# Substitutions in a minibinder against aconitate hydratase

The target is aconitate hydratase from Bacillales.

Target sequence: MIHCSDRQFVHELIVFELAIRTLKYDFSLLPTFKMHRFYAHMLEQFVESLRIEYAICKKLLAKKGIRLAQFVKVDAYFCDVRLVTAGEELTIRYANQALKIAVEELLFKKLKNESLFPKKHL

Starting binder sequence: EMEVQIGDKKFTLAKGPDLAFIYEEDGKYYLQVEASDGQSIVKEFKTKEAADKAMKKFVKEYLQ

A model of the two together, with the target as the first chain:
Amino acid sequence: MIHCSDRQFVHELIVFELAIRTLKYDFSLLPTFKMHRFYAHMLEQFVESLRIEYAICKKLLAKKGIRLAQFVKVDAYFCDVRLVTAGEELTIRYANQALKIAVEELLFKKLKNESLFPKKHL
Amino acid sequence: EMEVQIGDKKFTLAKGPDLAFIYEEDGKYYLQVEASDGQSIVKEFKTKEAADKAMKKFVKEYLQ
Repeated sequence: MIHCSDRQFVHELIVFELAIRTLKYDFSLLPTFKMHRFYAHMLEQFVESLRIEYAICKKLLAKKGIRLAQFVKVDAYFCDVRLVTAGEELTIRYANQALKIAVEELLFKKLKNESLFPKKHL
Repeated sequence: EMEVQIGDKKFTLAKGPDLAFIYEEDGKYYLQVEASDGQSIVKEFKTKEAADKAMKKFVKEYLQ
């Protein structure tokens, strides 16, 4: 179905897509904040960085015949992710809270690795 | 270090879990949990309902 080595890239793609979706939603709320221009700049920077990595991961999976088809919210606990591979549709069920944690960790990891924080300030 | 229980099995994670998902393979259902350092735990279940129940319990107990 999907090999173990490909599953990690699938999970990364899913987390990238959710991170981008979440930041774009939060971006739509920013005009109500006093410092909205600063926040918008930071979020656009993160979204652009995520889009680059998302595109690389998506292209890698597409070369393997794997495509992310749909996110389906099942309920407050679960989200189903539908994939297409070799003409078959597969479903992976994720815990919503686990996806939230994974997205938060990805975003903090990127914040730590952005040029504004690393050794350039030494 | 963190000890986690999935079904009737106990596992040790060096760091807390940050990804949990269920998939089907060959008519069986697997709950997989991954920690932030790449460590993973996989537990097999005979039914989707058993895997769903285990996932809900795991999330409630370890992902607050």

All structures and binding effects described here come from computation, not from measurement.

1. In the starting design, our reference, A20 grazes target R93, Y94, A95 and A98, S36 grazes target E105, and D52 rests on target F78 and forms a salt bridge with R93. Would a design with A20W, S36Y and D52T bind more weakly or more strongly? Far more weakly, by prediction. No reliable complex emerges, perhaps because of added bulk or the missing salt bridge.

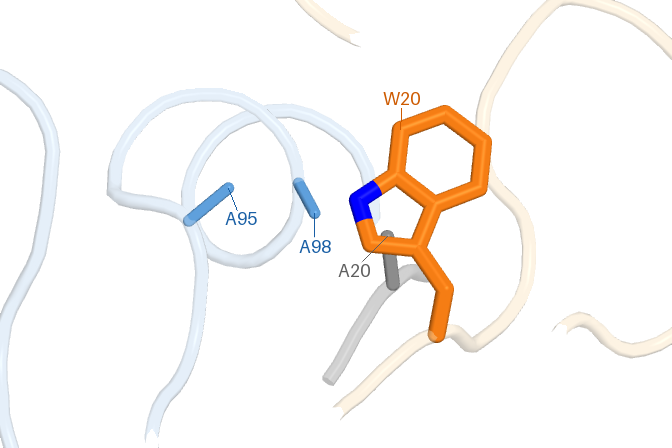
Binder A20W near target A95 and A98, with the old side chain gray, the new one orange and target residues blue. In every panel, a dashed line is a polar contact in that particular model; the discussion ignores those that don't recur across predictions.

2. Suppose A20G, Y23F and Q64R are introduced. Binder A20 has only light contacts, Y23 lies against target R7 and hydrogen-bonds to it, and binder Q64 brushes target Q97. What happens to binding? It is predicted to weaken greatly. The binder has no clear placement; losing the tyrosine hydroxyl or loosening the strand with glycine could contribute.

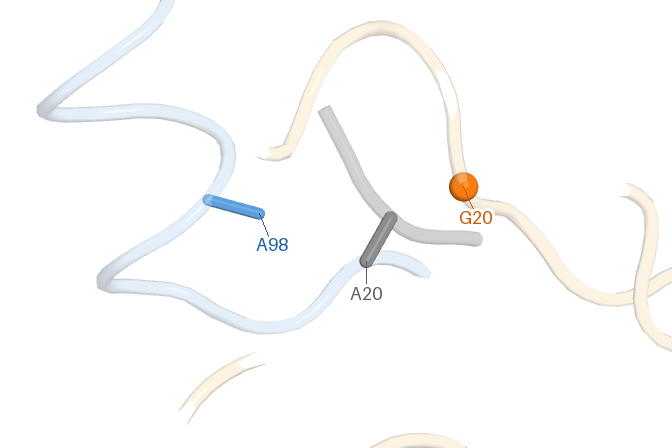
Binder A20G beside target A98.

3. Binder F21 nestles against target H11, I92 and Y94, while binder I22 shares a backbone hydrogen bond with target R93, and binder K48 sits near that arginine's like charge. Should we expect F21S, I22Y and K48F to improve the binder? No, expect a steep decline. The complex becomes uncertain, plausibly because serine cannot fill the phenyl ring's place.

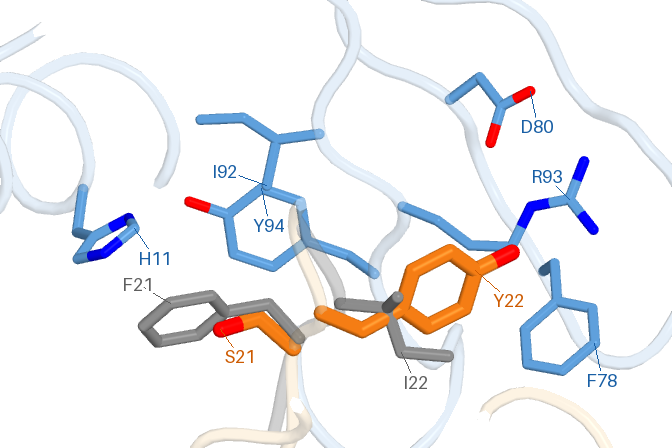
Binder F21S and I22Y, overlaid on the earlier design's pose, with target H11, F78, I92, R93 and Y94.

4. Binder P17 has no lasting contact, whereas F21 meets target H11, I92 and Y94, and binder Y23 meets target R7. How do P17K, F21V and Y23E affect affinity? Predicted affinity decreases. There is no dependable structure to inspect, but removing two aromatic rings from the contacting strand may cost packing.

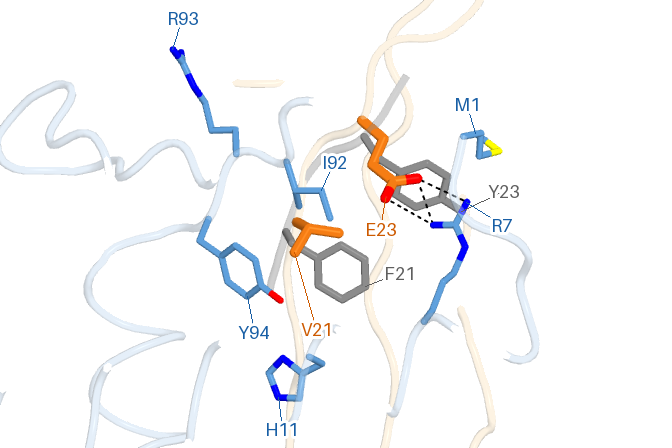
Binder F21V and Y23E with target R7, H11, I92 and Y94.

5. K60, on the binder's helix, makes no steady contact with the target. If K60D is the only difference from the reference, does binding stay the same? No, it is predicted to increase greatly. D60 lies against target Y77 and hydrogen-bonds to it, while binder V59 gains packing with Y77 and binder L63 with target Q97. The carboxylate probably anchors this end of the helix by accepting the tyrosine's hydrogen bond. This design becomes the reference.

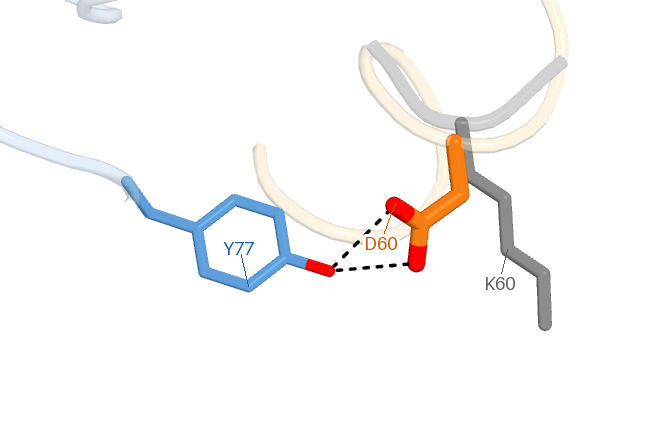
Binder K60D beside target Y77.

6. Y62, on the same helix, also lacks a steady partner. Would the Y62H design bind more weakly or more strongly than the reference? Probably neither; the predictions are roughly equal. H62 finds no partner either, which likely explains the indifference. The reference keeps Y62.

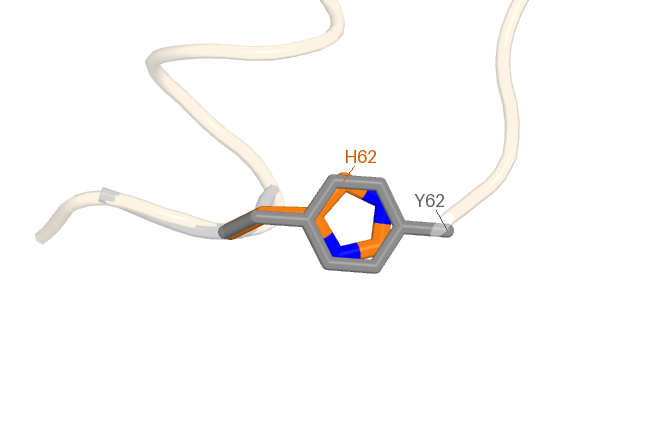
Binder Y62H, with no target residue close enough to draw.

7. Suppose L19Y, K56E and D60K are made together. Binder L19 leans on target H11, K56 on target Y77 and F78, and binder D60 hydrogen-bonds to Y77. What becomes of binding? It is expected to weaken sharply. No convincing complex is found. Restoring K60 undoes the earlier gain, and the other substitutions may add to the loss.

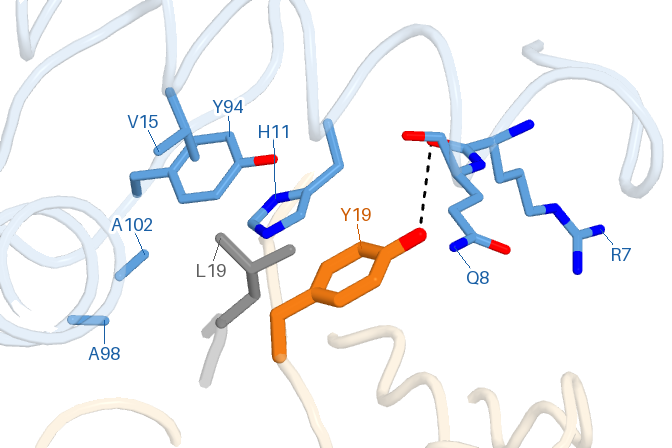
Binder L19Y among target H11, V15, Y94, A98 and A102.

8. Binder F21 occupies the target's H11, I92 and Y94 patch, and binder K48 is near target R93. Binder L63 touches target Q97, A98 and I101, with a backbone hydrogen bond to Q97. Should F21W, K48D and L63R improve matters? No, a large decline is expected. The binding arrangement is unresolved. An acid ought to suit R93, but disturbing two hydrophobic contacts may outweigh that.

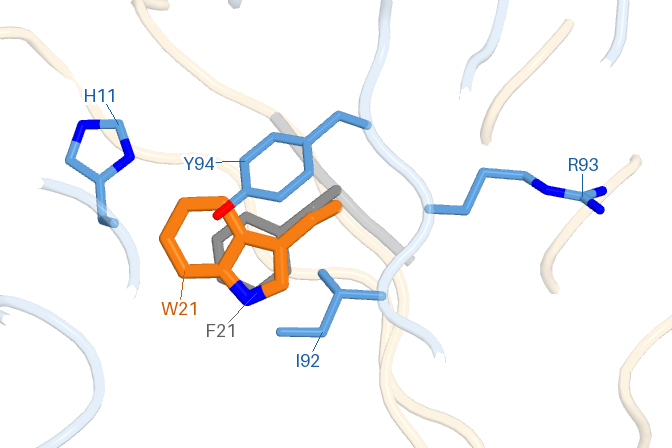
Binder F21W with target H11, I92, R93 and Y94.

9. L19S, D52V and L63N replace the binder residues that touch, respectively, target H11, target F78 and R93, and the target helix around A98. What is their effect on affinity? Computed affinity falls steeply. The binder cannot be placed reliably, possibly because it gives up two nonpolar side chains and a salt bridge at once.

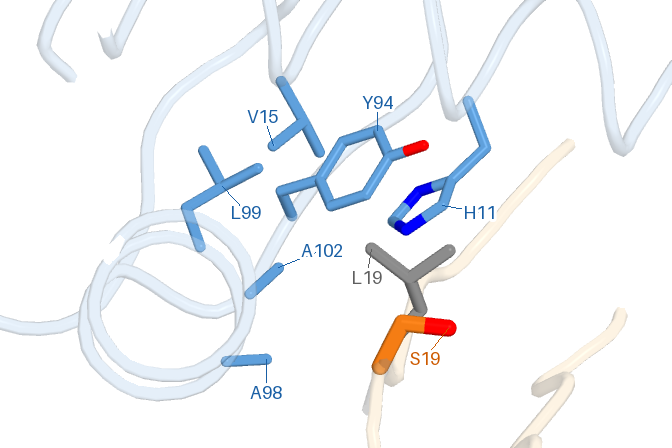
Binder L19S among target H11, V15, Y94 and L99.

10. Binder F21 sits against target H11, I92 and Y94, S36 skims target E105, and L63 meets target Q97, A98 and I101. With F21H, S36Y and L63I as the only differences, is binding unchanged? No, it is predicted to drop greatly. Without a trustworthy complex, the contacts cannot say which substitution is responsible.

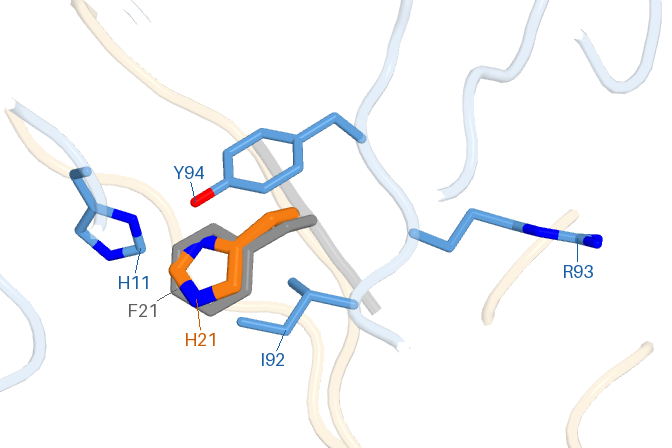
Binder F21H with target H11, I92, R93 and Y94.

11. Binder D18 lies near the like charge of target E105, F21 covers its usual patch, and K56 touches target Y77 and F78. Would D18K, F21W and K56F make binding weaker or stronger? Much weaker, according to the prediction. K18 only grazes target A98 and E105, and W21 keeps the old ring's partners. F56 loses target F78, while binder V59 and D60 lose target Y77. The bulkier side chains may unseat the helix, though no single substitution can be blamed.

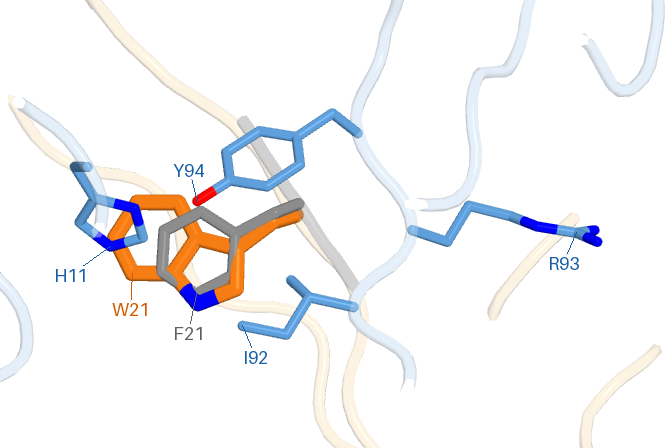
Binder F21W beside target H11, I92, R93 and Y94.

12. Suppose F21N alone replaces the ring that meets target H11, I92 and Y94. What happens to binding? It is predicted to weaken. N21 retains I92 and Y94 but loses H11, and the backbone hydrogen bond to target Q97 passes from binder L63 to Q64. A small polar amide probably covers this patch less well than a hydrophobic ring.

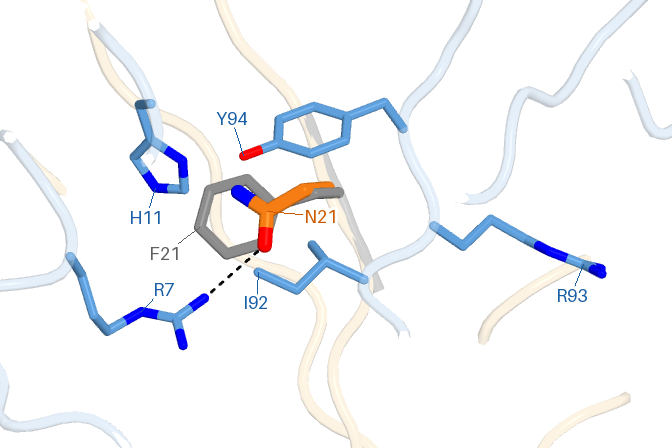
Binder F21N with target R7, H11, I92 and Y94.

13. Binder D18 holds a negative charge close to target E105. If we introduce D18V, should we expect improvement? Yes, stronger binding is predicted. V18 merely brushes target A98, but binder P17, L19 and F21 gain packing against target E105, L99 and R7, respectively. Removing the repulsion likely lets the strand settle closer. D18V joins K60D in the reference.

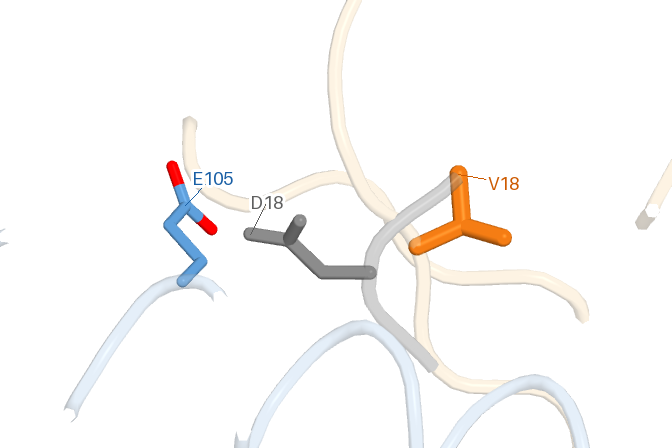
Binder D18V near target E105.

14. Binder F21 now contacts target R7, H11, I92 and Y94. How does F21H affect affinity? Predicted affinity decreases greatly. H21 keeps all these partners except R7. Binder I22 also loses target F78, and binder E34 loses a salt bridge to R7. Histidine's polarity may suit the patch poorly, suggesting that a ring alone is not enough.

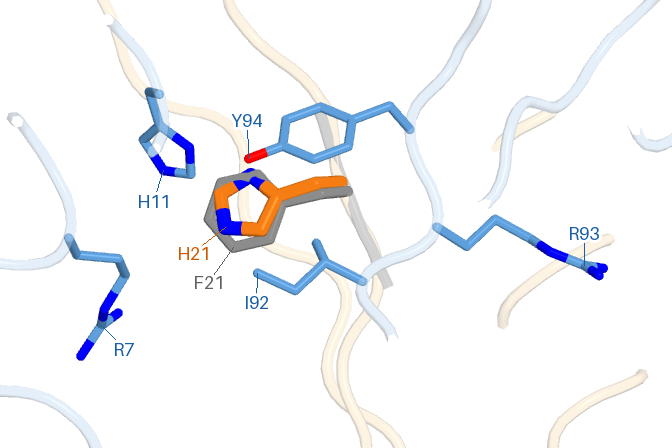
Binder F21H with target R7, H11, I92 and Y94.

15. Binder Q32 just reaches target R7, D37 sits in a loop without a steady partner, and K48 is near the positive target R93. If Q32E, D37N and K48Q are the only differences, does binding remain the same? No, it is predicted to increase. E32 forms a salt bridge with R7, which loses its contacts with binder E34 and F21. N37 still has no steady partner, and Q48 grazes R93. Both the new charge pair and the relieved repulsion could help, but their effects are not separated. All three substitutions enter the reference.

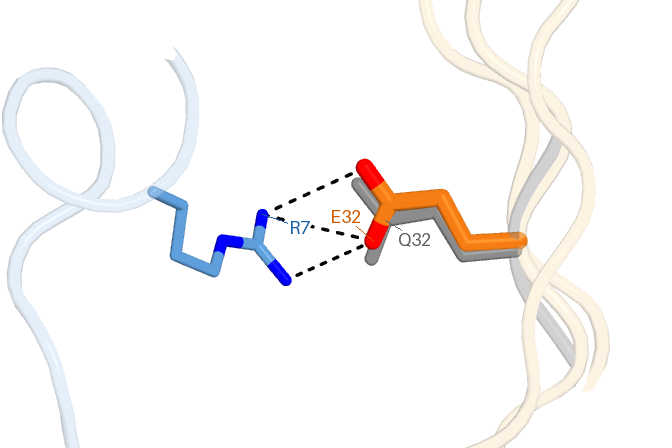
Binder Q32E beside target R7.

16. Binder I22 presses against target F78 and pairs its backbone with that of target R93. Would the I22V design bind more weakly or more strongly? More weakly, the prediction says. V22 keeps the backbone hydrogen bond but loses F78. Binder M55 gains contact with R93, while binder V59 loses target Y77. Valine, one carbon smaller, seems too short to reach the F78 ring.

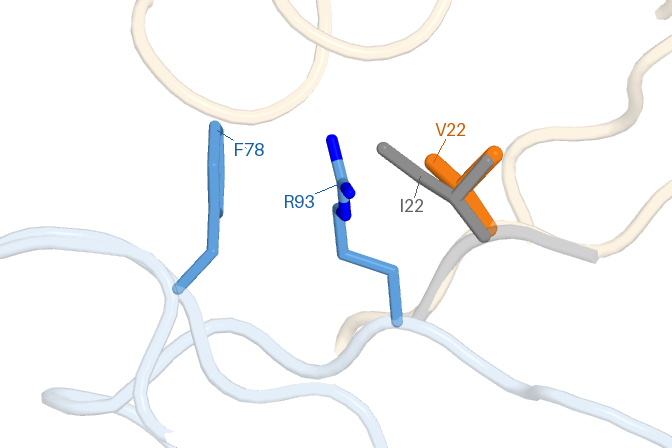
Binder I22V with target F78 and R93.

17. Suppose E24D shortens a binder strand residue that has no steady target contact. What happens to binding? Little change is predicted. D24 only skims target T91, and keeping the same charge at the interface's edge probably disturbs little. The reference retains E24.

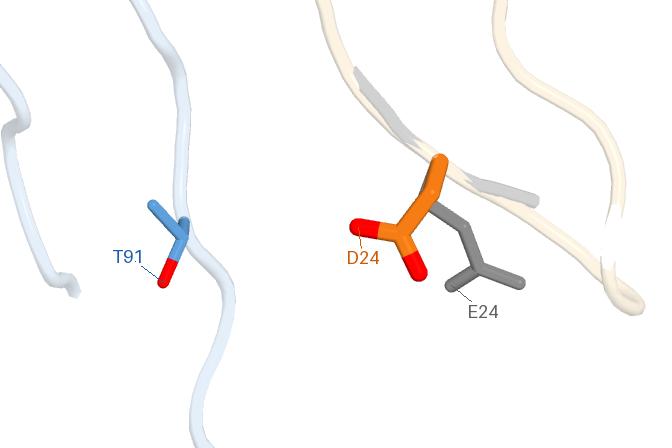
Binder E24D near target T91.

18. Binder I22 contacts target F78 and R93, D60 holds target Y77, and L63 rests on target A98. Should we expect I22V, D60G and L63D to improve the binder? No, expect a large decline. V22 keeps only its backbone hydrogen bond, and neither G60 nor D63 has a steady partner. Binder M55 again gains R93 as V59 loses Y77. The drop exceeds that for I22V alone, suggesting an added cost from releasing the binder's C-terminal end.

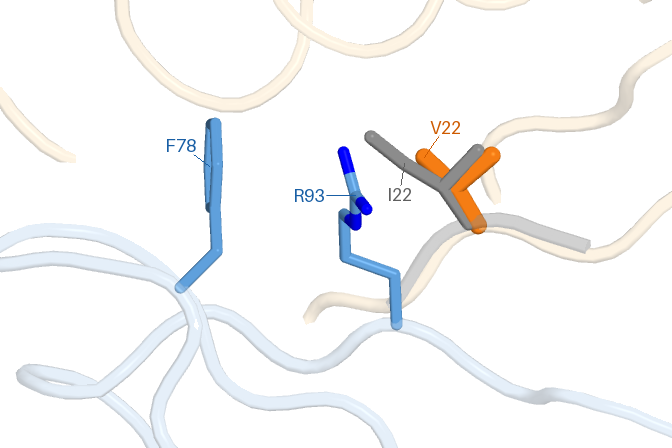
Binder I22V beside target F78 and R93.

19. Binder D52 lies against target F78 and forms a salt bridge with target R93. What does D52L do to affinity? Computed affinity decreases greatly. L52 still touches F78 but cannot pair with the arginine, and binder I22 loses its F78 contact. The charge appears to matter in a way that hydrophobic packing cannot replace, consistent with the designs containing D52T and D52V.

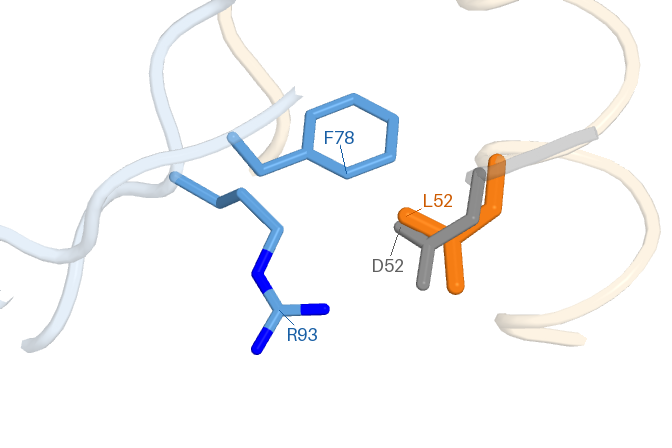
Binder D52L with target F78 and R93.

The best design overall is design 15, which carries D18V, Q32E, D37N, K48Q and K60D. It has a confidently modelled interface and is predicted to bind far better than the start.

Final binder sequence: EMEVQIGDKKFTLAKGPVLAFIYEEDGKYYLEVEASNGQSIVKEFKTQEAADKAMKKFVDEYLQ

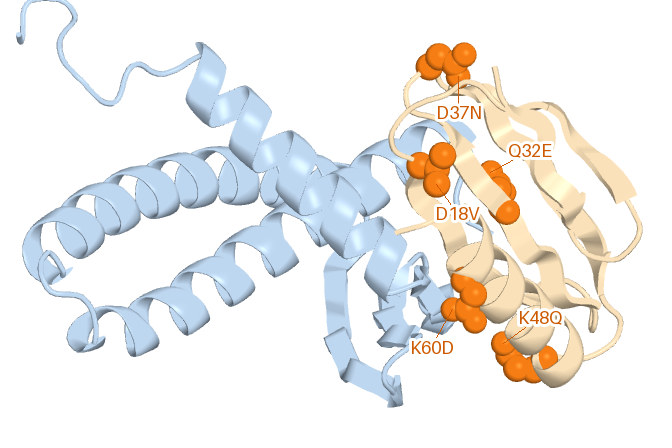
The final complex, with the target pale blue, the binder pale orange and side chains that differ from the start as orange spheres.

What does this target want from a binder? The predictions favor a strand whose backbone hydrogen-bonds to target A95 and R93 through binder positions 20 and 22. Its side chains are best kept hydrophobic: phenylalanine at 21 for target H11, I92 and Y94, and isoleucine at 22 for target F78. Binder L19, M55, K56, V59 and L63 add packing, though none is tested alone.

Around that core, the predictions favor aspartate at 52 for target R93, aspartate at 60 for target Y77, and an uncharged valine at 18 near target E105. Glutamate at 32, facing target R7, and neutral glutamine at 48 are supported only as part of a combination. They disfavor polar replacements at 21, a shorter side chain at 22, loss of the acid at 52 or 60, and like charges facing each other across the interface.